Minibinder variants against ribosomal protein bS6

The site on bS6, a small ribosomal subunit protein from Pseudomonadota, poses a mixed chemical problem. Its strands and loops expose methionines and aromatic rings among arginines and backbone polar groups, so a binder has to cover greasy surface without stranding polar atoms away from water.

The target sequence is: MRHYEIVFMVHPDQSEQVPGMIERYSETIKQGGGQIHRLEDWGRRQLAYPINKLHKAHYVLLNIEASAEVVEELETAFRYNDAVLRNMIMRKKESITEPSPLTKPKEDRKGDSEAA

The starting minibinder, 64 residues long, is: GPRRVENATLIAIDPERGEPYIALIMRSDKYSDEEFEAEYQMMLKAAEDFKAKGFNVTLWEEYN

In silico complex, binder last:
């Protein structure tokens, strides 16, 4: 098992699919014997520059412990999902569990995020 | 030398509004090296533009 940080960007018109994506990817990780140490749904955010005329994307951050086989499965899922615009999978020495400064609070959950 | 960027992340925050502008890119089989380099150059230009506007800019690069 190794530690990974994963960020994936979803087409903004497909934001409603993100909870299902998170559920499927989380299940893949857990069934492969892995763990999720941090999961942050950043919602739709402004892009710093346009991608294919898009000005927003839906961002998700994951910090996991997983086998190389699980990570390859996730990479394959990202590759063949047309709604996923970009992804980044980085090996880390340890999992990060502290909330990122970019955490976006949900409307129905107060005090659950670090964001101002 | 032959060092090249393998991934990059840009975060630009308007000090008045606080909402971040974000971009990230990593080399992958989804796009060519030429497409990566073109987008990376757009990222660099965006970073300079945000700095000129007075944004708080973080640009993180990882090299091979």
């Amino acid at each position: 098992m190794r530690h990974y940080e994963i960020v994936f960007m979803v087409h903004p018109d497909q934001s409603e699919q993100v909870p299902g994506m998170i559920e499927r990817y989380s299940e893949t990780i857990k069934q492969g014997g892995g763990q999720i140490h941090r999961l942050e749904d950043w919602g739709r955010r402004q892009l710093a520059y346009p991608i294919n005329k898009l000005h927003k994307a839906h961002y998700v951050l994951l910090n996991i412990e997983a086998s190389a086989e699980v990570v390859e499965e996730l990479e394959t899922a990202f590759r063949y999902n047309d709604a996923v615009l970009r992804n980044m999978i980085m090996r880390k020495k340890e999992s990060i569990t502290e909330p990122s400064p970019l955490t976006k609070p949900k409307e129905d959950r107060k005090g659950d995020s670090e964001a101002a | 030398g032959p060092r090249r960027v393998e991934n990059a992340t840009l975060i630009a925050i308007d000090p008045e509004r606080g909402e971040p502008y974000i971009a990230l890119i990593m080399r992958s089989d989804k796009y060519s090296d030429e497409e990566f380099e073109a987008e990376y150059q757009m990222m660099l230009k965006a970073a300079e533009d945000f700095k000129a506007k007075g944004f708080n800019v973080t640009l993180w690069e990882e090299y091979n």

All structures and binding outcomes here are computed, and none is measured. Each mutant is made from and compared with the current lead, the best design up to that point.

The first mutant combines I22F and A46L. Binder Ile22, in the second strand, rests against target Trp42, Arg45 and Tyr59, and its backbone hydrogen-bonds to Tyr59 and to the backbone of Gln46 and Ala48. Binder Ala46, in the helix, touches target Tyr49. The predicted binding outlook is strongly negative. No reliable bound arrangement emerges. Crowding is plausible, but the pair does not show which swap is responsible.

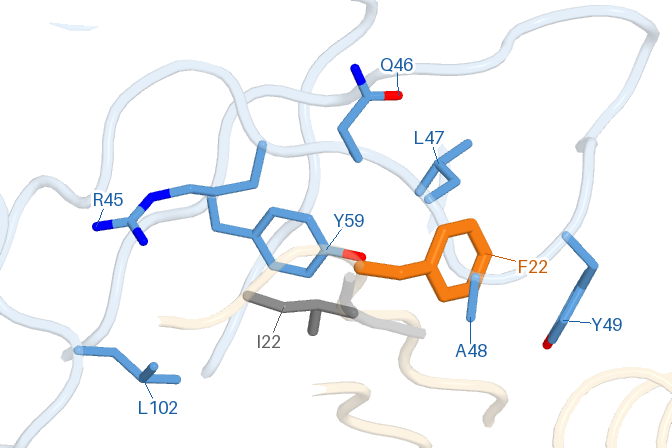
I22F laid onto the earlier pose near target Arg45, Gln46, Ala48 and Tyr59, with the old side chain gray, the new one orange and target residues blue. These views use one predicted model apiece and draw its polar contacts as dashes; a bond that most other predictions lack is treated as absent in the text.

A46V alone puts a branched side chain where the alanine meets target Tyr49. In summary, it is a large predicted setback. The complex cannot be modelled with confidence. Valine is bulkier and less suited to a helix, and a shortage of room would fit the leucine result too.

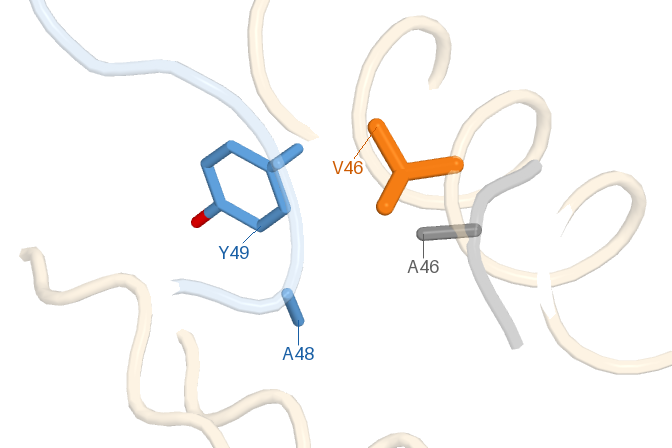
A46V laid onto the earlier pose, beside target Ala48 and Tyr49.

M43I changes another helix residue lying against target Tyr49. This mutant is expected to bind far less avidly than the current lead. There is no dependable pose to inspect, but flexible methionine may fit around the ring in a way that isoleucine, branched near the backbone, cannot.

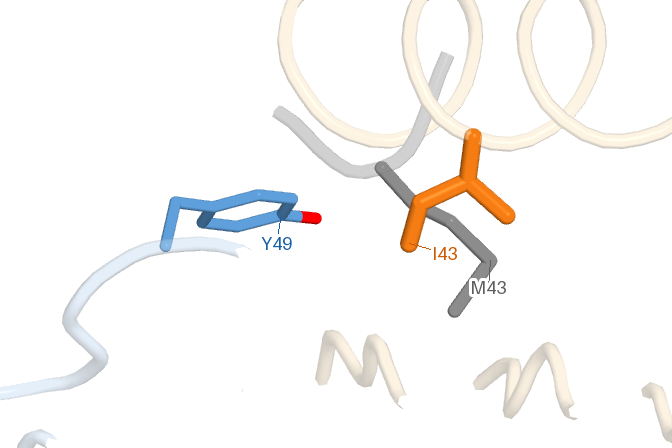
M43I beside target Tyr49.

Y31M replaces a binder loop tyrosine that leans on target Arg86. The thing to know about this swap is that it strengthens the modelled interaction, and the mutant becomes the current lead. Met31 makes no lasting target contact, while binder Ile22 gains target Leu102 and loses its hydrogen bond to Tyr59. These contacts do not readily explain the gain.

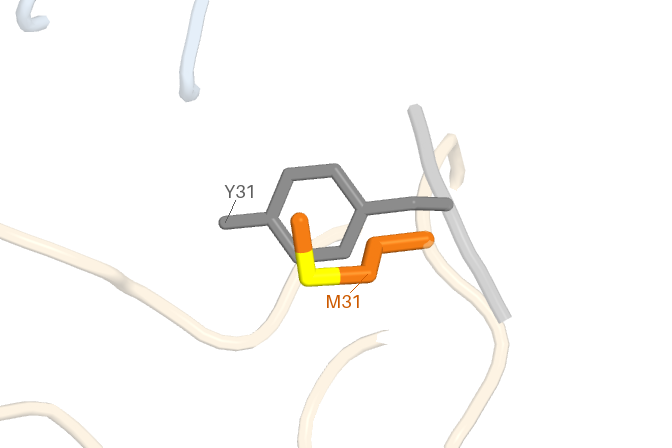
Y31M with the old binder laid onto the new pose and no target residue near enough to draw.

S28H enlarges a loop residue that grazes target Ile89. The computed outlook is likely neutral, and the swap is not kept. Histidine only brushes target Asn87, Met88 and Ile89, probably burying too little surface to matter.

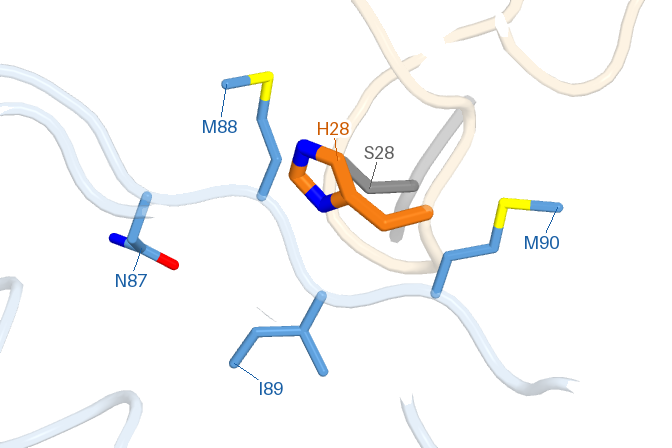
S28H near target Asn87, Met88, Ile89 and Met90.

I11D puts a charge on the first strand, where isoleucine sits against target Leu102. It amounts to a predicted setback. Aspartate scarcely reaches the leucine, and the binder shifts. Some contacts form elsewhere, but binder Ile22 loses target Leu102 and binder Met26 loses target Met88. A carboxylate is presumably a poor partner for this nonpolar spot.

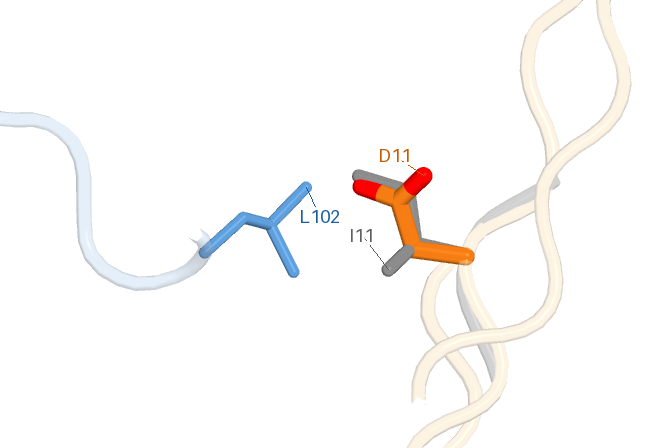
I11D near target Leu102, with the old binder laid onto the new pose.

E19H alters a second-strand residue in marginal contact with target Gln46. The mutant is expected to bind about as the current lead does, so Glu19 stays. Histidine finds no consistent partner, suggesting a peripheral position.

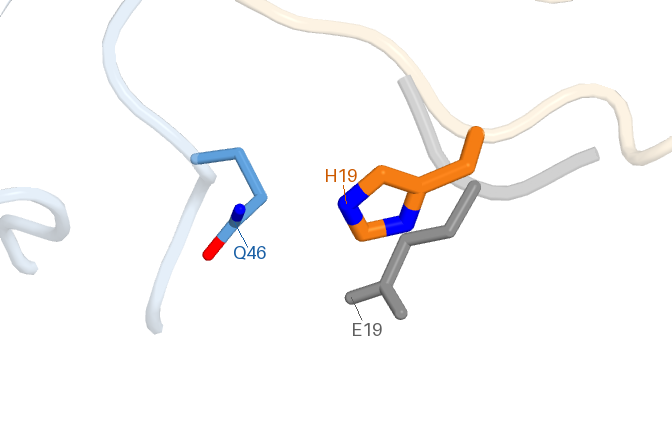
E19H beside target Gln46.

F50V shrinks the helix residue that covers target Ala48. The main point is that it greatly weakens the predicted interaction. No trustworthy pose results. Valine probably lacks the reach and broad face of the ring.

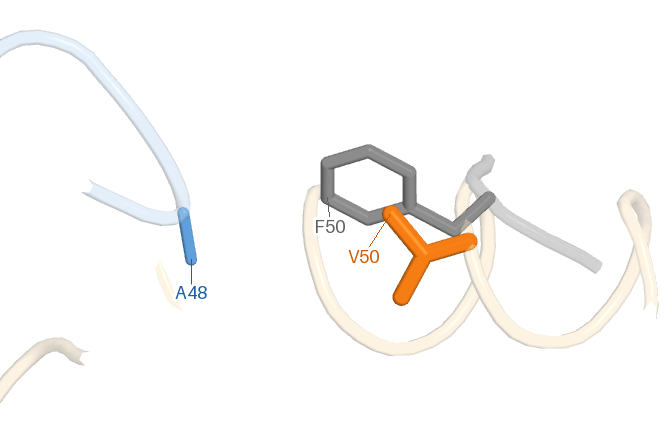
F50V beside target Ala48.

E39L removes a helix glutamate that lies against target Tyr49, hydrogen-bonds to it and forms a salt bridge with target Arg86. The modelled binding outlook is strongly negative. The binder can no longer be placed reliably. Leucine can make neither polar interaction, which is the likely cause.

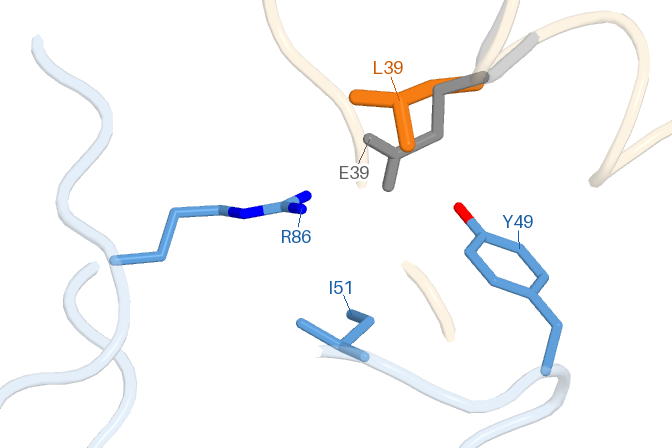
E39L laid onto the earlier pose, among target Tyr49, Ile51 and Arg86.

L24P affects a second-strand leucine nestled against target Val7, Trp42 and Met88. The prediction sums up as a setback. Proline touches target Met9, Tyr59 and Met88 and makes a backbone hydrogen bond to Arg86, while binder Ile22 loses target Leu102. Proline's shorter reach and poor fit to a strand probably outweigh its new contacts.

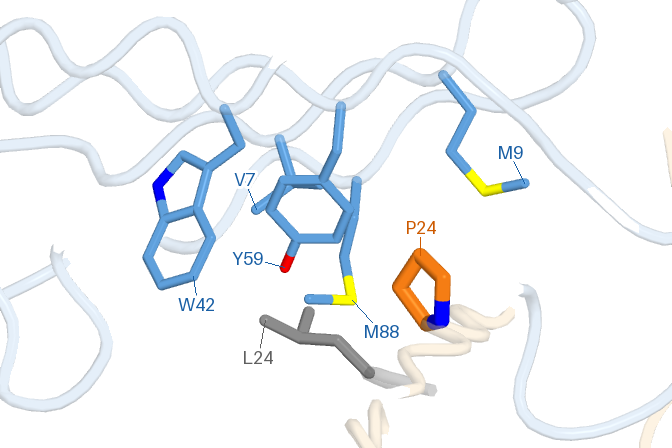
L24P among target Val7, Met9, Trp42, Tyr59 and Met88.

T9M lengthens a first-strand residue that has no stable contact with the target. This mutant is expected to bind more avidly than the current lead and takes its place, carrying Y31M along. The new methionine reaches target Val7, Trp42 and Met88. As the pose shifts, binder Leu24 gains target Arg86 and binder Met26 leaves target Met88. The long, flexible side chain appears to fill hydrophobic space that threonine leaves open.

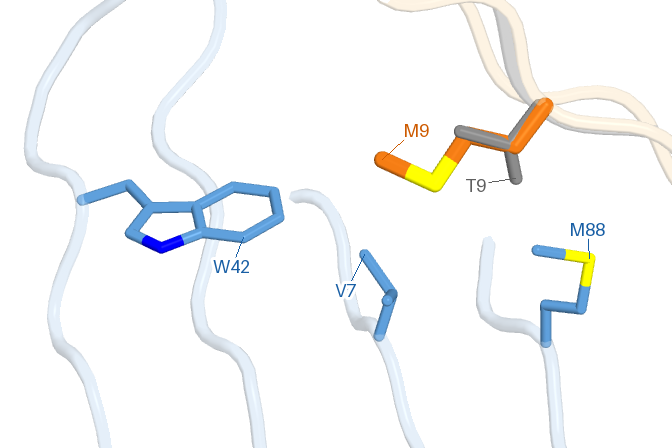
T9M near target Val7, Trp42 and Met88, with the old binder laid onto the new pose.

F50N puts a small amide in place of the ring over target Ala48. What matters here is that it weakens the computed interaction. Asparagine holds no regular target contact. Together with the valine result, obtained on an earlier lead, this suggests that the position needs a large nonpolar side chain.

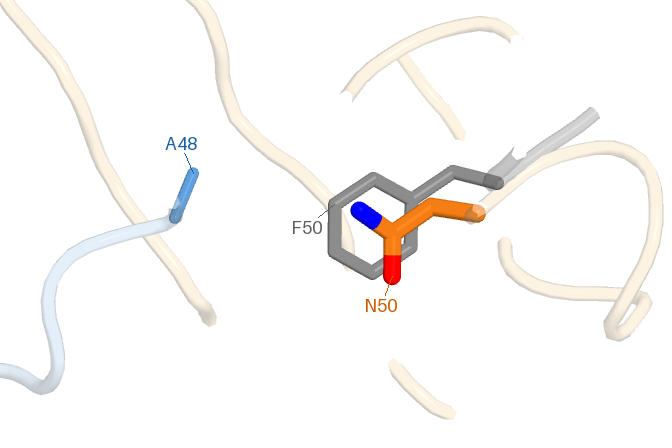
F50N beside target Ala48.

Y21Q replaces a second-strand tyrosine spanning target Gln46, Leu47 and Ala48. Its predicted outlook is likely negative. Glutamine keeps Gln46 and Ala48 but loses Leu47, so the ring seems to cover this stretch better.

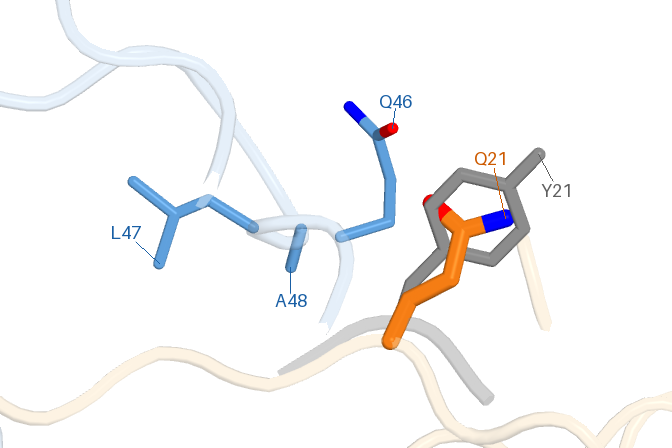
Y21Q along target Gln46, Leu47 and Ala48.

I25W enlarges a second-strand residue that only skims target Arg86. In short, the modelled result is a setback. Tryptophan makes just glancing contact with target Tyr49 and Arg86, which leaves the loss unexplained.

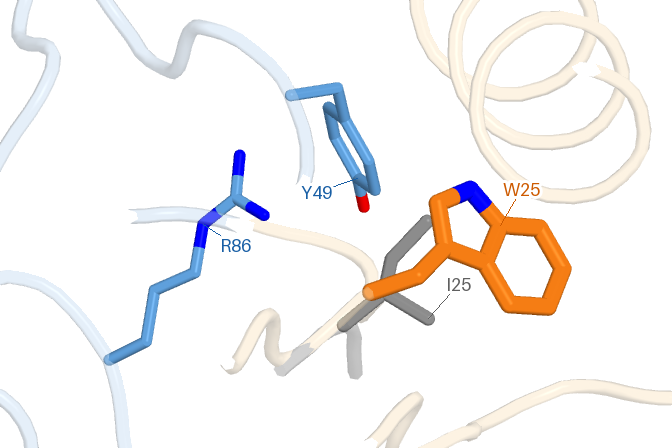
I25W near target Tyr49 and Arg86.

M26S and M42I come together. Binder Met26, in the second strand, now lies against target Arg86 and Asn87, and binder Met42, in the helix, against target Tyr49. The double mutant is predicted to bind more avidly than the current lead, and both swaps are carried forward. Ser26 hardly reaches target Asn87, while Ile42 keeps the Tyr49 contact. The contacts offer no clear reason, and neither swap can be credited alone.

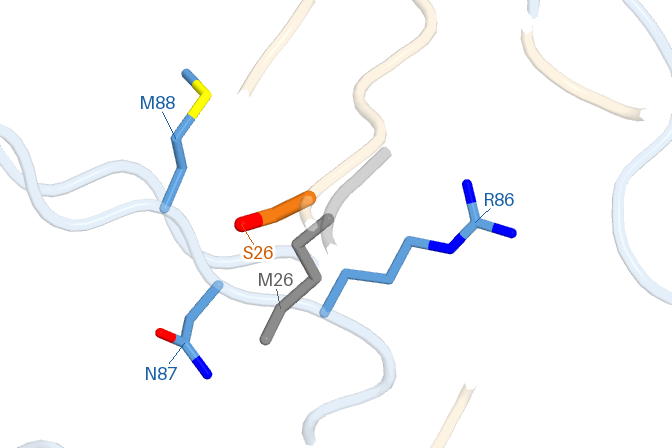
M26S near target Arg86, Asn87 and Met88.

A8G removes a first-strand methyl group that lightly touches target Met88. The thing to know is that it leaves the predicted interaction about the same, so it is not kept. Glycine has no persistent target contact, and binder Ser26 gains a hydrogen bond to the backbone of target Asn87. The methyl probably contributes little.

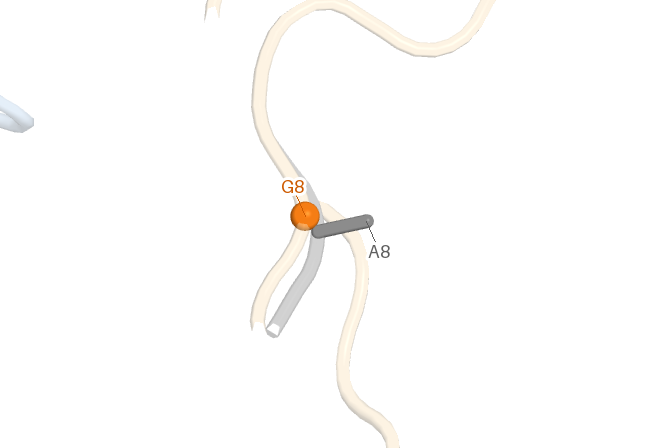
A8G, with no target residue near enough to draw.

The best design overall carries T9M, M26S, Y31M and M42I. It has a confidently modelled interface and is predicted to bind far better than the start.

Its sequence is: GPRRVENAMLIAIDPERGEPYIALISRSDKMSDEEFEAEYQIMLKAAEDFKAKGFNVTLWEEYN

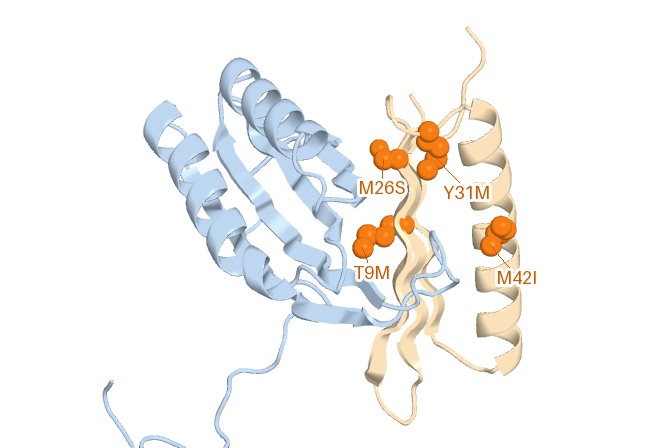
The whole final complex, with the target pale blue, the binder pale orange and side chains that differ from the start as orange spheres.

The predictions favor a binder whose second strand pairs with the backbone of target Gln46 and Ala48 through Ile22, with an aromatic ring beside it at position 21. They favor nonpolar side chains with enough reach for the hydrophobic surface: binder Met9 and Leu24 over target Val7, Trp42, Tyr59 and Met88, and binder Ile11 against target Leu102. On the helix, they favor Glu39 linking target Tyr49 and Arg86, Ile42 and a flexible Met43 against that tyrosine, a small residue at 46, and the Phe50 ring over target Ala48.

Binder positions 8, 19 and 28 tolerate the swaps tried, and 26 and 31 need not press on the target. The predictions argue against charge at 11, proline at 24, tryptophan at 25, loss of the carboxylate at 39, branching near the backbone at 43, added bulk at 46 and smaller side chains at 50.